Client: The nanobody covers a surface of helices and an adjoining strand on its target, a YCII-related domain-containing protein.

Target sequence: MKYVLYYQSAPDVLEKAPIHGPAHRAYWREFLKNGSLLMIGPFANPEEGAMGIFTTREAAEAFAKEDPFVLNGVVTNWLVREWCECVIPE

Starting nanobody: QVQLVESGGGLVQAGGSLRLSCAASGSPISDYSAGWYRQAPGKQREVVATSSSLGFLYYADSVKGRFTISRDNDKNTVDLQMNNLKPEDTADYYCRAVVTKDRRKTDEYWGQGTQVTVSS

Computed backbone of the complex, before any changes:
């Protein structure tokens, strides 16, 4: 079981994301270091949003609440979904 | 629901130090992500330093190693110690408090600002 944080991009995400990118990267590096964040990135078209994969719901929600992208309006909404990942056995 | 009042700005020579203080009232500053921002004439407002309610610190590259943000929850303040000041640090400095109430609502509060002028 993984927890996927989905971000909804602001209409001006292409303008705002470069401005707040350095703070956002410093922020998710801390969650990557403590092991609660597994993967993160925007969709290929950043106007479609972004996602991050977390080990717990609590970590995903705590991440979103203080993410510089949320606090500075780069993203306008977020939600967490429970993801039942499939493993292809060898 | 929080009011912020900045103080400590003024005129200082290059290489000098200033301490800015942001006094919060109406709510505990510990409930907020708090930070200092600045705006020089003709430029966009930029982040200087932030202290999240969870303890994460961020500094802009231009101030790293020279500026230190700190909280005093007993005094309900967020301070910015500015050392080795440079003329390019000249700006209006603003305190900001922000909290995410739910996934669609972020409450944001600003002080009135304090002017810092660094002469060469």
């Amino acid at each position: 079981m993984k927890y996927v944080l989905y971000y909804q991009s602001a209409p001006d995400v292409l303008e705002k994301a470069p401005i707040h990118g350095p703070a956002h990267r410093a922020y998710w590096r801390e969650f990557l270091k403590n092991g609660s964040l597994l993967m993160i990135g925007p969709f290929a078209n950043p106007e479609e949003g972004a996602m991050g994969i977390f080990t717990t719901r609590e970590a995903a929600e705590a991440f979103a609440k203080e993410d510089p992208f949320v606090l500075n309006g780069v993203v306008t909404n977020w939600l967490v979904r429970e993801w039942c990942e499939c493993v292809i056995p060898e | 629901q929080v009011q912020l009042v900045e103080s400590g700005g003024g005129l200082v020579q290059a290489g000098g130090s200033l301490r800015l203080s942001c006094a919060a009232s109406g709510s505990p500053i510990s409930d907020y992500s708090a930070g200092w921002y600045r705006q020089a004439p003709g430029k966009q407002r930029e982040v200087v330093a932030t202290s999240s309610s969870l303890g994460f610190l961020y500094y802009a590259d231009s101030v790293k190693g020279r500026f230190t943000i700190s909280r005093d929850n007993d005094k309900n303040t967020v301070d910015l110690q500015m050392n080795n000041l440079k003329p390019e640090d000249t700006a209006d400095y603003y305190c900001r408090a922000v909290v995410t109430k739910d996934r669609r609502k972020t409450d944001e509060y600003w002080g009135q600002g304090t002017q810092v002028t660094v002469s060469s």

How do the two meet?

Consultant: The nanobody's CDR2 lies against the target's Pro22 to Glu30 stretch and Glu66, while CDR3 reaches Lys65, Leu71, Asn72 and the strand at Asn77 and Trp78. Numbering runs sequentially along each chain, with no antibody scheme. All structures and binding effects here are computed, not measured. Each round alters the current lead, initially the starting nanobody.

Client: What does p.Ser52His + p.Arg103Phe do?

Consultant: It ranks far worse. In the lead, Ser52 in CDR2 hydrogen-bonds to target Glu66, and Arg103 in CDR3 bonds to target Asn77 and rests on Trp78. The variant has no reliable pose, and this round cannot separate the substitutions.

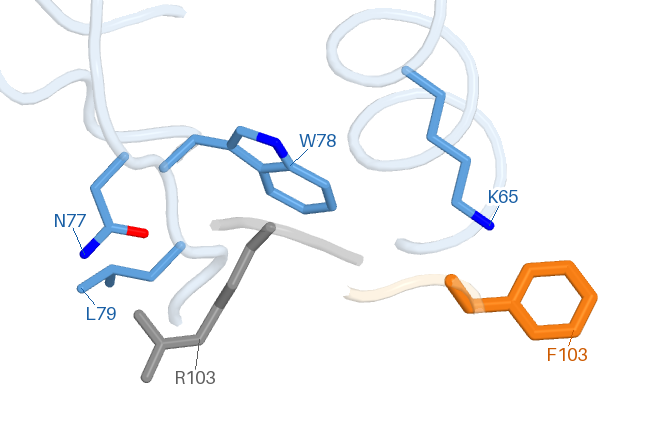
The p.Arg103Phe substitution is overlaid on the earlier pose near target Asn77 and Trp78, with the old side chain gray, the new orange and target residues blue. Only one of the repeated predictions is pictured each time, with dashes for its possible hydrogen bonds; only those that persist from model to model count as bonds in the text.

Client: And p.Ser33Asn, in CDR1?

Consultant: It is predicted to bind far more weakly. Ser33 only grazes target Glu66 and Leu71, and with asparagine no dependable pose emerges. Perhaps the larger amide lacks room.

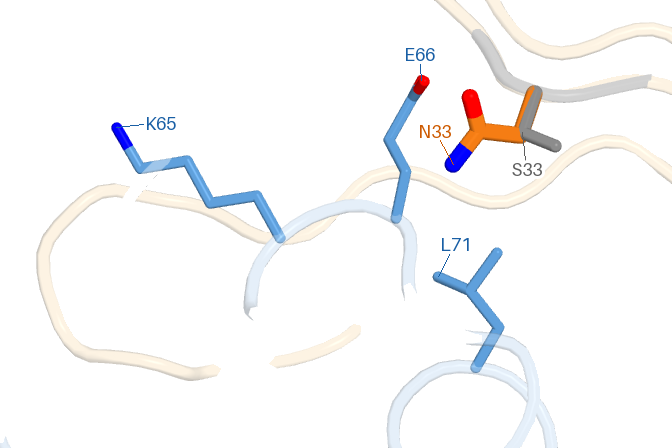
The p.Ser33Asn substitution is overlaid on the earlier pose beside target Glu66 and Leu71.

Client: What about p.Ser53Tyr + p.Arg96Lys?

Consultant: That pair ranks far worse, with no trustworthy pose. Ser53 in CDR2 holds target Glu66 through backbone and side-chain hydrogen bonds, while Arg96 in CDR3 bonds to target Asn72 and the Leu71 backbone. Either substitution could disrupt a polar anchor.

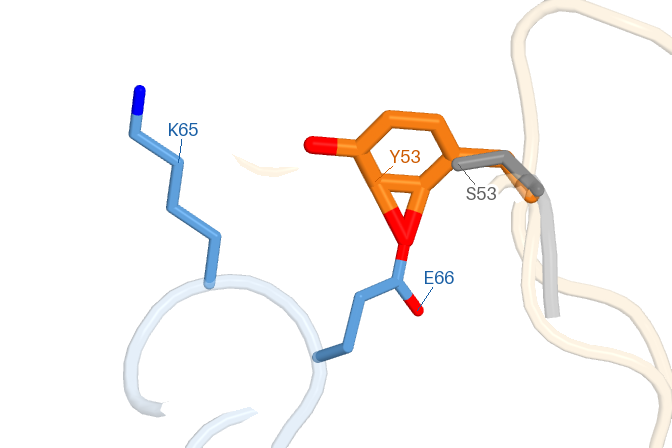
Position 53 is shown with p.Ser53Tyr, alongside target Lys65 and Glu66.

Client: How does p.Ser52His fare alone?

Consultant: It is predicted to bind far worse, again without a settled pose, so histidine suffices for a large loss. Its ring may be too bulky where serine's small hydroxyl meets target Glu66.

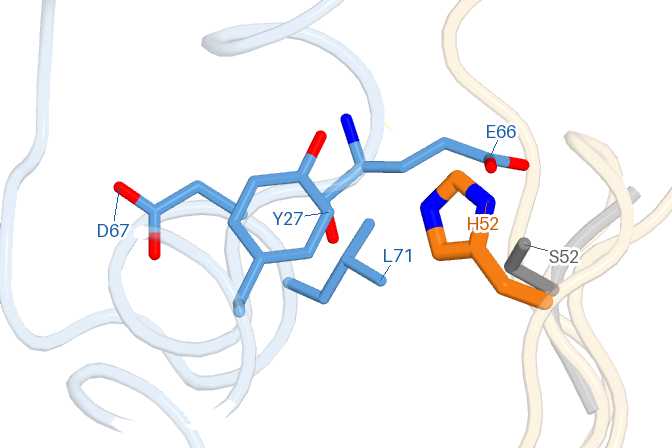
The p.Ser52His substitution is overlaid on the earlier pose near target Tyr27 and Glu66.

Client: And p.Ser53Phe?

Consultant: This ranks worse, and its pose is uncertain. Phenylalanine cannot replace serine's side-chain bond to target Glu66. Along with the tyrosine variant, it suggests that a small hydrogen-bond donor suits this carboxylate better than a ring.

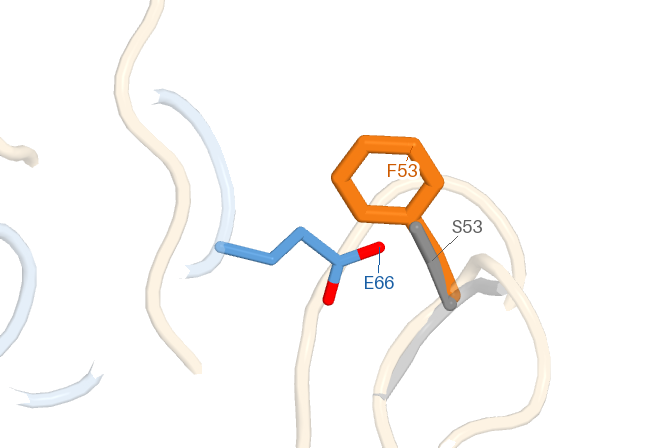
Position 53 is shown with p.Ser53Phe, alongside target Glu66.

Client: What happens with p.Thr106Ile, in CDR3?

Consultant: It is predicted to bind better and becomes the current lead. Threonine only brushes target Val70 and Leu71, whereas isoleucine packs against both. Trading a hydroxyl for more hydrocarbon plausibly suits these nonpolar residues. The nanobody's Arg103 also gains a backbone-to-backbone bond with target Trp78.

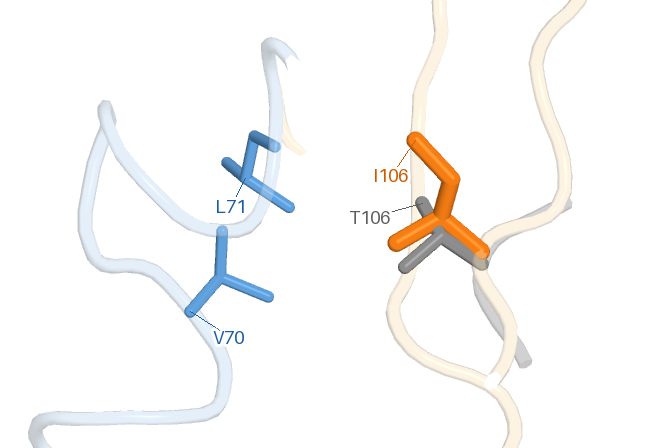
The p.Thr106Ile substitution appears beside target Val70 and Leu71.

Client: And p.Thr100Ala, in the same loop?

Consultant: It ranks better and is carried forward. Threonine bonds to the backbone of target Lys65; alanine bonds there through its own backbone and keeps the packing. The smaller residue may let the loops settle differently: the nanobody's Val99 now rests on target Lys65, Ser33 on Glu66, and Phe56 on Phe31 instead of Ala26. Meanwhile, nanobody Ser52 loses its bond to target Glu66, and Leu54 its packing there.

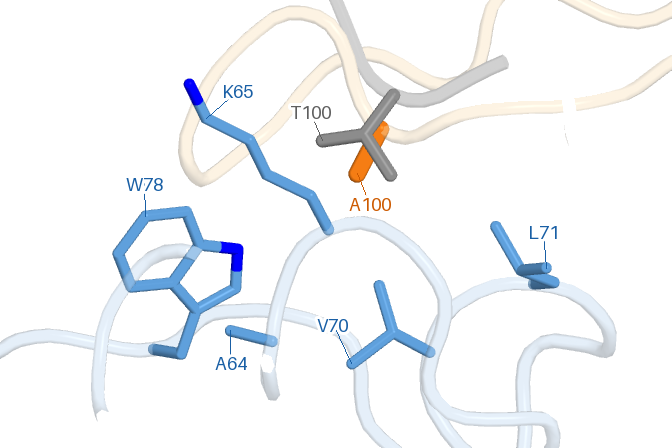
The p.Thr100Ala substitution appears near target Lys65, Val70 and Trp78.

Client: What of p.Tyr32Phe + p.Ala100Gln?

Consultant: Together they are predicted to bind far more weakly. In CDR1, position 32 loses its faint contact with target Glu66. Gln100 bonds to and packs against target Trp78 but gives up Lys65. The nanobody's Val99 and Ser33 lose their packing, although Ser52 regains its bond. Glutamine may displace the loop, but neither substitution is tested alone.

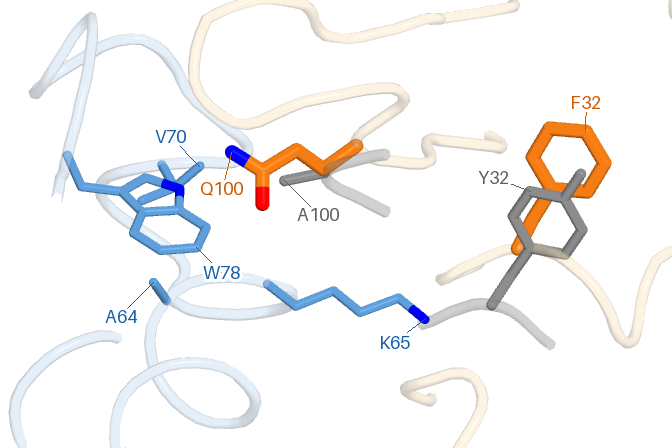
The p.Tyr32Phe + p.Ala100Gln variant is shown with target Lys65, Val70 and Trp78.

Client: How about p.Ser33Ala?

Consultant: It ranks about the same, so the lead stays. Alanine sits against target Glu66 just as serine does, though nanobody Arg104 slips off target Asn77. Given the asparagine result, small size seems more important here than the hydroxyl.

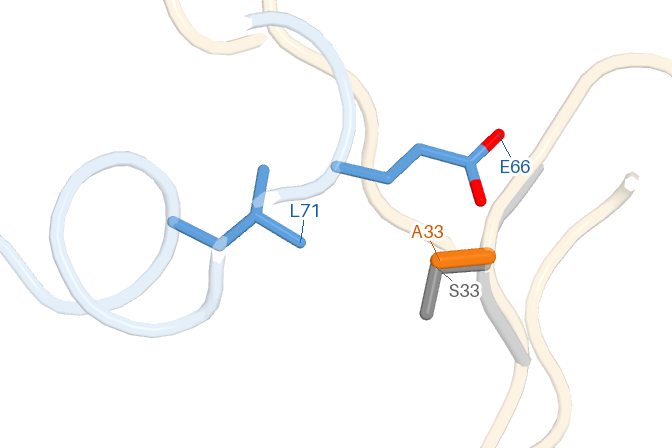
The p.Ser33Ala substitution appears beside target Glu66 and Leu71.

Client: And p.Tyr58Leu, in CDR2?

Consultant: Predicted binding is far worse. Tyrosine spans Pro22, Ala23 and Ala26 on a target helix, while leucine reaches only Ala23. A broad ring probably covers these small nonpolar residues better than a branched chain.

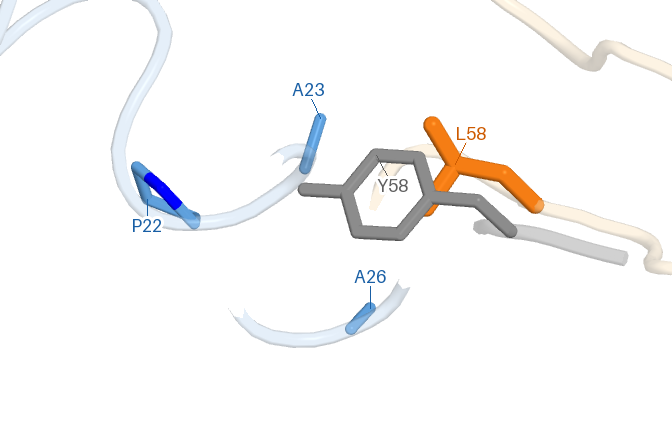
The p.Tyr58Leu substitution is shown with target Pro22, Ala23 and Ala26.

Client: What does p.Val99Asn do in CDR3?

Consultant: It ranks far worse. Valine packs against target Lys65, but asparagine scarcely reaches that residue or Leu71. Lysine has a long hydrocarbon stem beneath its charge, which may favor a nonpolar neighbor.

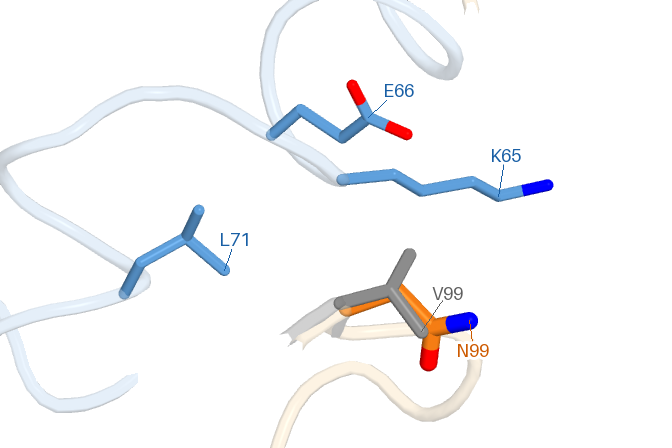
The p.Val99Asn substitution appears near target Lys65, Glu66 and Leu71.

Client: What about p.Ser52His on the current lead?

Consultant: It is predicted to bind far worse here too. Serine now only skims target Glu66, whereas histidine packs against Tyr27 and Glu66 and bonds to the Glu66 backbone. Nanobody Phe56 shifts from target Phe31 to Ala26. The added contacts don't explain the loss, though crowding might.

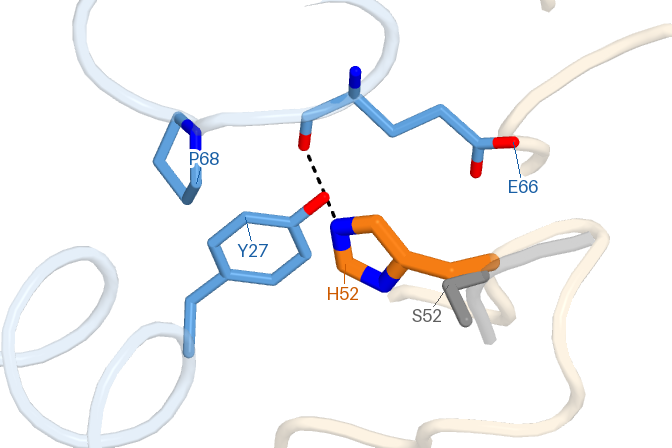
The p.Ser52His substitution is shown with target Tyr27, Glu66 and Pro68.

Client: And p.Tyr58Gln?

Consultant: That variant ranks far worse. Glutamine keeps target Ala23 and Ala26 and bonds to the Ala23 backbone, but loses Pro22. Nanobody Leu54 picks up target Phe31, while Arg96 loses its bond to target Asn72. Like leucine, glutamine lacks the ring and misses the proline, suggesting that this coverage matters.

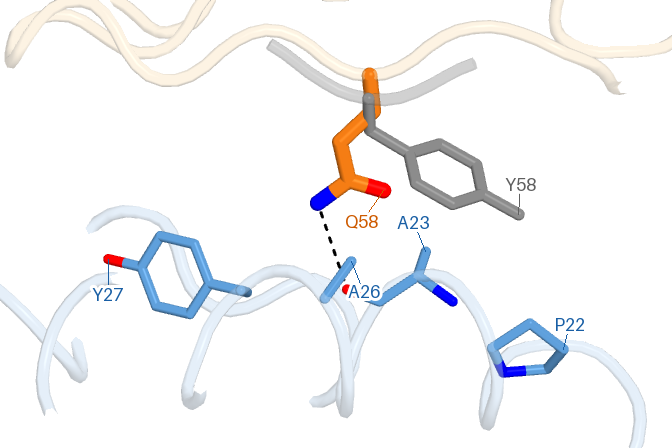
The p.Tyr58Gln substitution appears beside target Pro22, Ala23 and Ala26.

Client: How does p.Arg103Thr compare?

Consultant: Predicted binding is essentially unchanged, and the lead stays. Arginine lies against target Trp78 and Leu79. Threonine gives up Leu79 but bonds to Asn77 and the Trp78 backbone, still packing on Trp78. A positive charge appears unnecessary here.

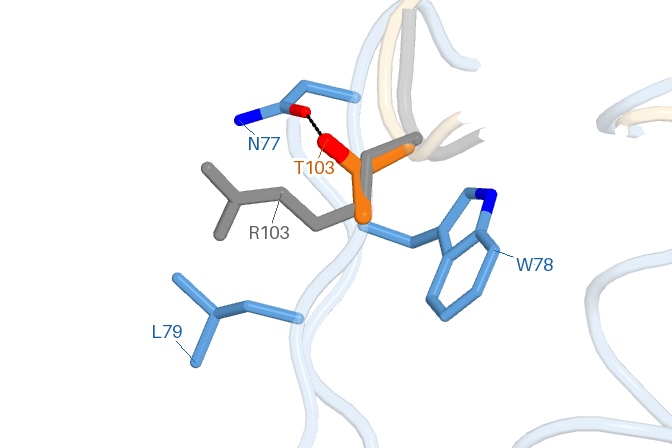
The p.Arg103Thr substitution is shown with target Asn77, Trp78 and Leu79.

Client: And p.Ala100Ser?

Consultant: It ranks level with the lead and is not kept. Serine preserves the backbone bond and packing at target Lys65 and adds a bond to Trp78. That bond may merely repay the cost of taking a hydroxyl out of water.

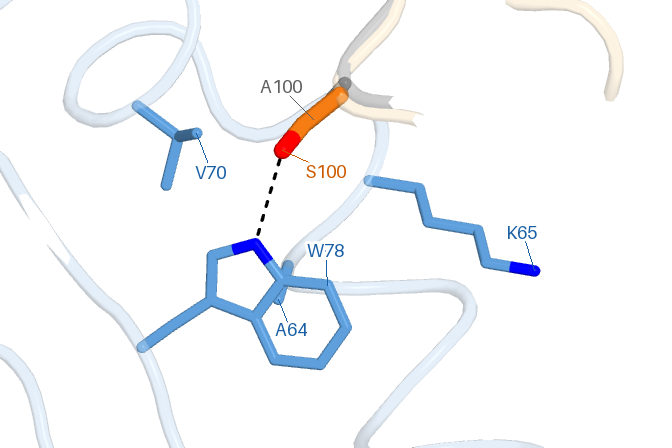
The p.Ala100Ser substitution appears near target Lys65 and Trp78.

Client: What about p.Phe56Ile, in CDR2?

Consultant: It is predicted to bind about as well, so phenylalanine stays. Both side chains contact target Tyr27, Glu30 and Phe31. Nanobody Ser33 gains a backbone bond to target Glu66, while Tyr58 loses target Ala26. Nonpolar bulk seems sufficient at position 56.

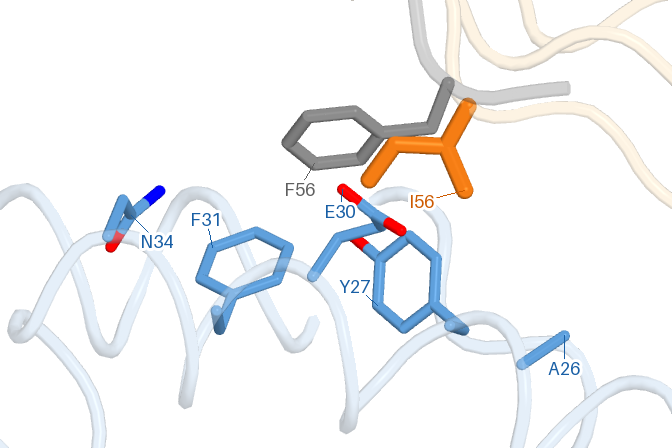
The p.Phe56Ile substitution is shown with target Tyr27, Glu30 and Phe31.

Client: And p.Arg103Tyr?

Consultant: It ranks worse. Tyrosine packs against target Asn77 and Trp78 instead of Trp78 and Leu79, and nanobody Arg104 loses target Asn77. Threonine also loses Leu79 but makes hydrogen bonds to the strand; the rigid ring may fit too awkwardly to compensate.

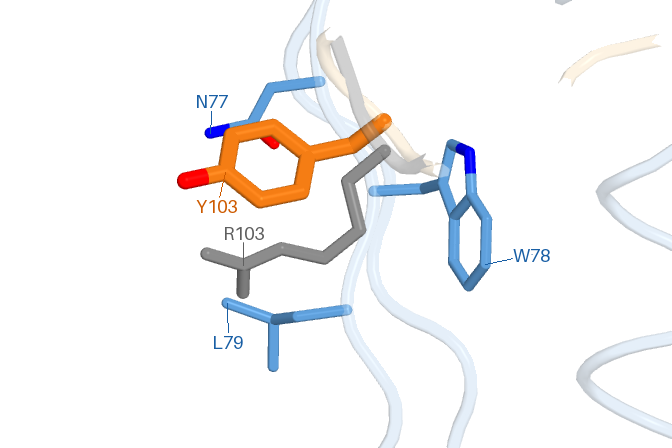
The p.Arg103Tyr substitution appears beside target Asn77, Trp78 and Leu79.

Client: What does p.Val98Ala + p.Glu108Asp do?

Consultant: The pair is predicted to bind more tightly and becomes the current lead. In CDR3, Ala98 retains valine's packing on target Leu71, and Asp108 lightly touches it where glutamate has no stable contact. Nanobody Arg96 now packs against that leucine too, while Arg104 leaves target Asn77. Shorter side chains may let the loop close around Leu71, but neither can be credited alone.

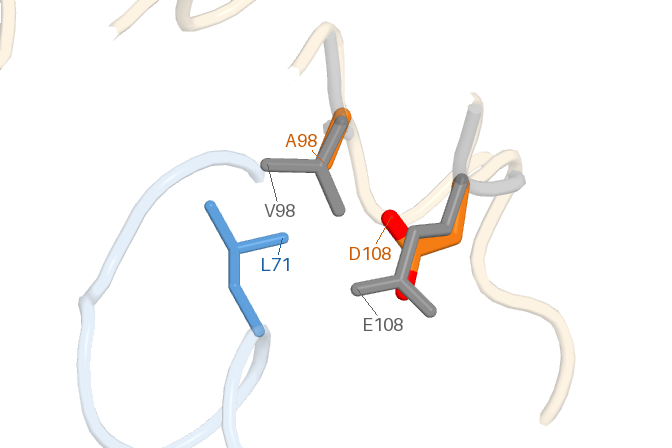
The p.Val98Ala + p.Glu108Asp substitutions are shown with target Leu71.

Client: Which design comes out best overall?

Consultant: The one carrying p.Val98Ala + p.Thr100Ala + p.Thr106Ile + p.Glu108Asp. It ranks far better than the start, and its interface is confidently predicted.

Final nanobody: QVQLVESGGGLVQAGGSLRLSCAASGSPISDYSAGWYRQAPGKQREVVATSSSLGFLYYADSVKGRFTISRDNDKNTVDLQMNNLKPEDTADYYCRAAVAKDRRKIDDYWGQGTQVTVSS

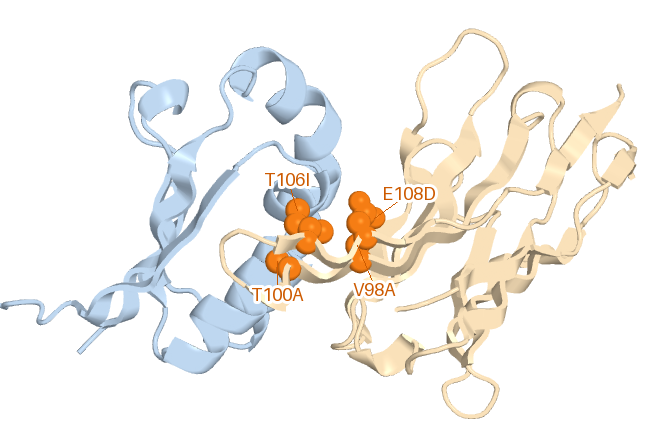
The final complex shows the target in pale blue and the nanobody in pale orange, with side chains that differ from the start as orange spheres.

Client: So what does this target want from a binder?

Consultant: The predictions favor nonpolar packing around a few polar anchors. At target Val70 and Leu71, they favor the nanobody's Ile106, with Ala98 and Asp108 supported only as a pair. Nanobody Arg96 ties down target Leu71 and Asn72. Target Lys65 suits a nonpolar Val99 and a small alanine or serine at 100 that bonds through its backbone.

Around target Glu66, small nanobody residues fare best: serine at 52 and 53, and serine or alanine at 33. The target helix from Pro22 to Phe31 favors tyrosine's ring at 58 and either phenylalanine or isoleucine at 56. Beside target Trp78, position 103 accepts arginine or threonine.

The predictions argue against rings at 52 or 53, asparagine at 33 or 99, leucine or glutamine at 58, and tyrosine at 103. An extra hydrogen bond alone is no reason to expect tighter binding.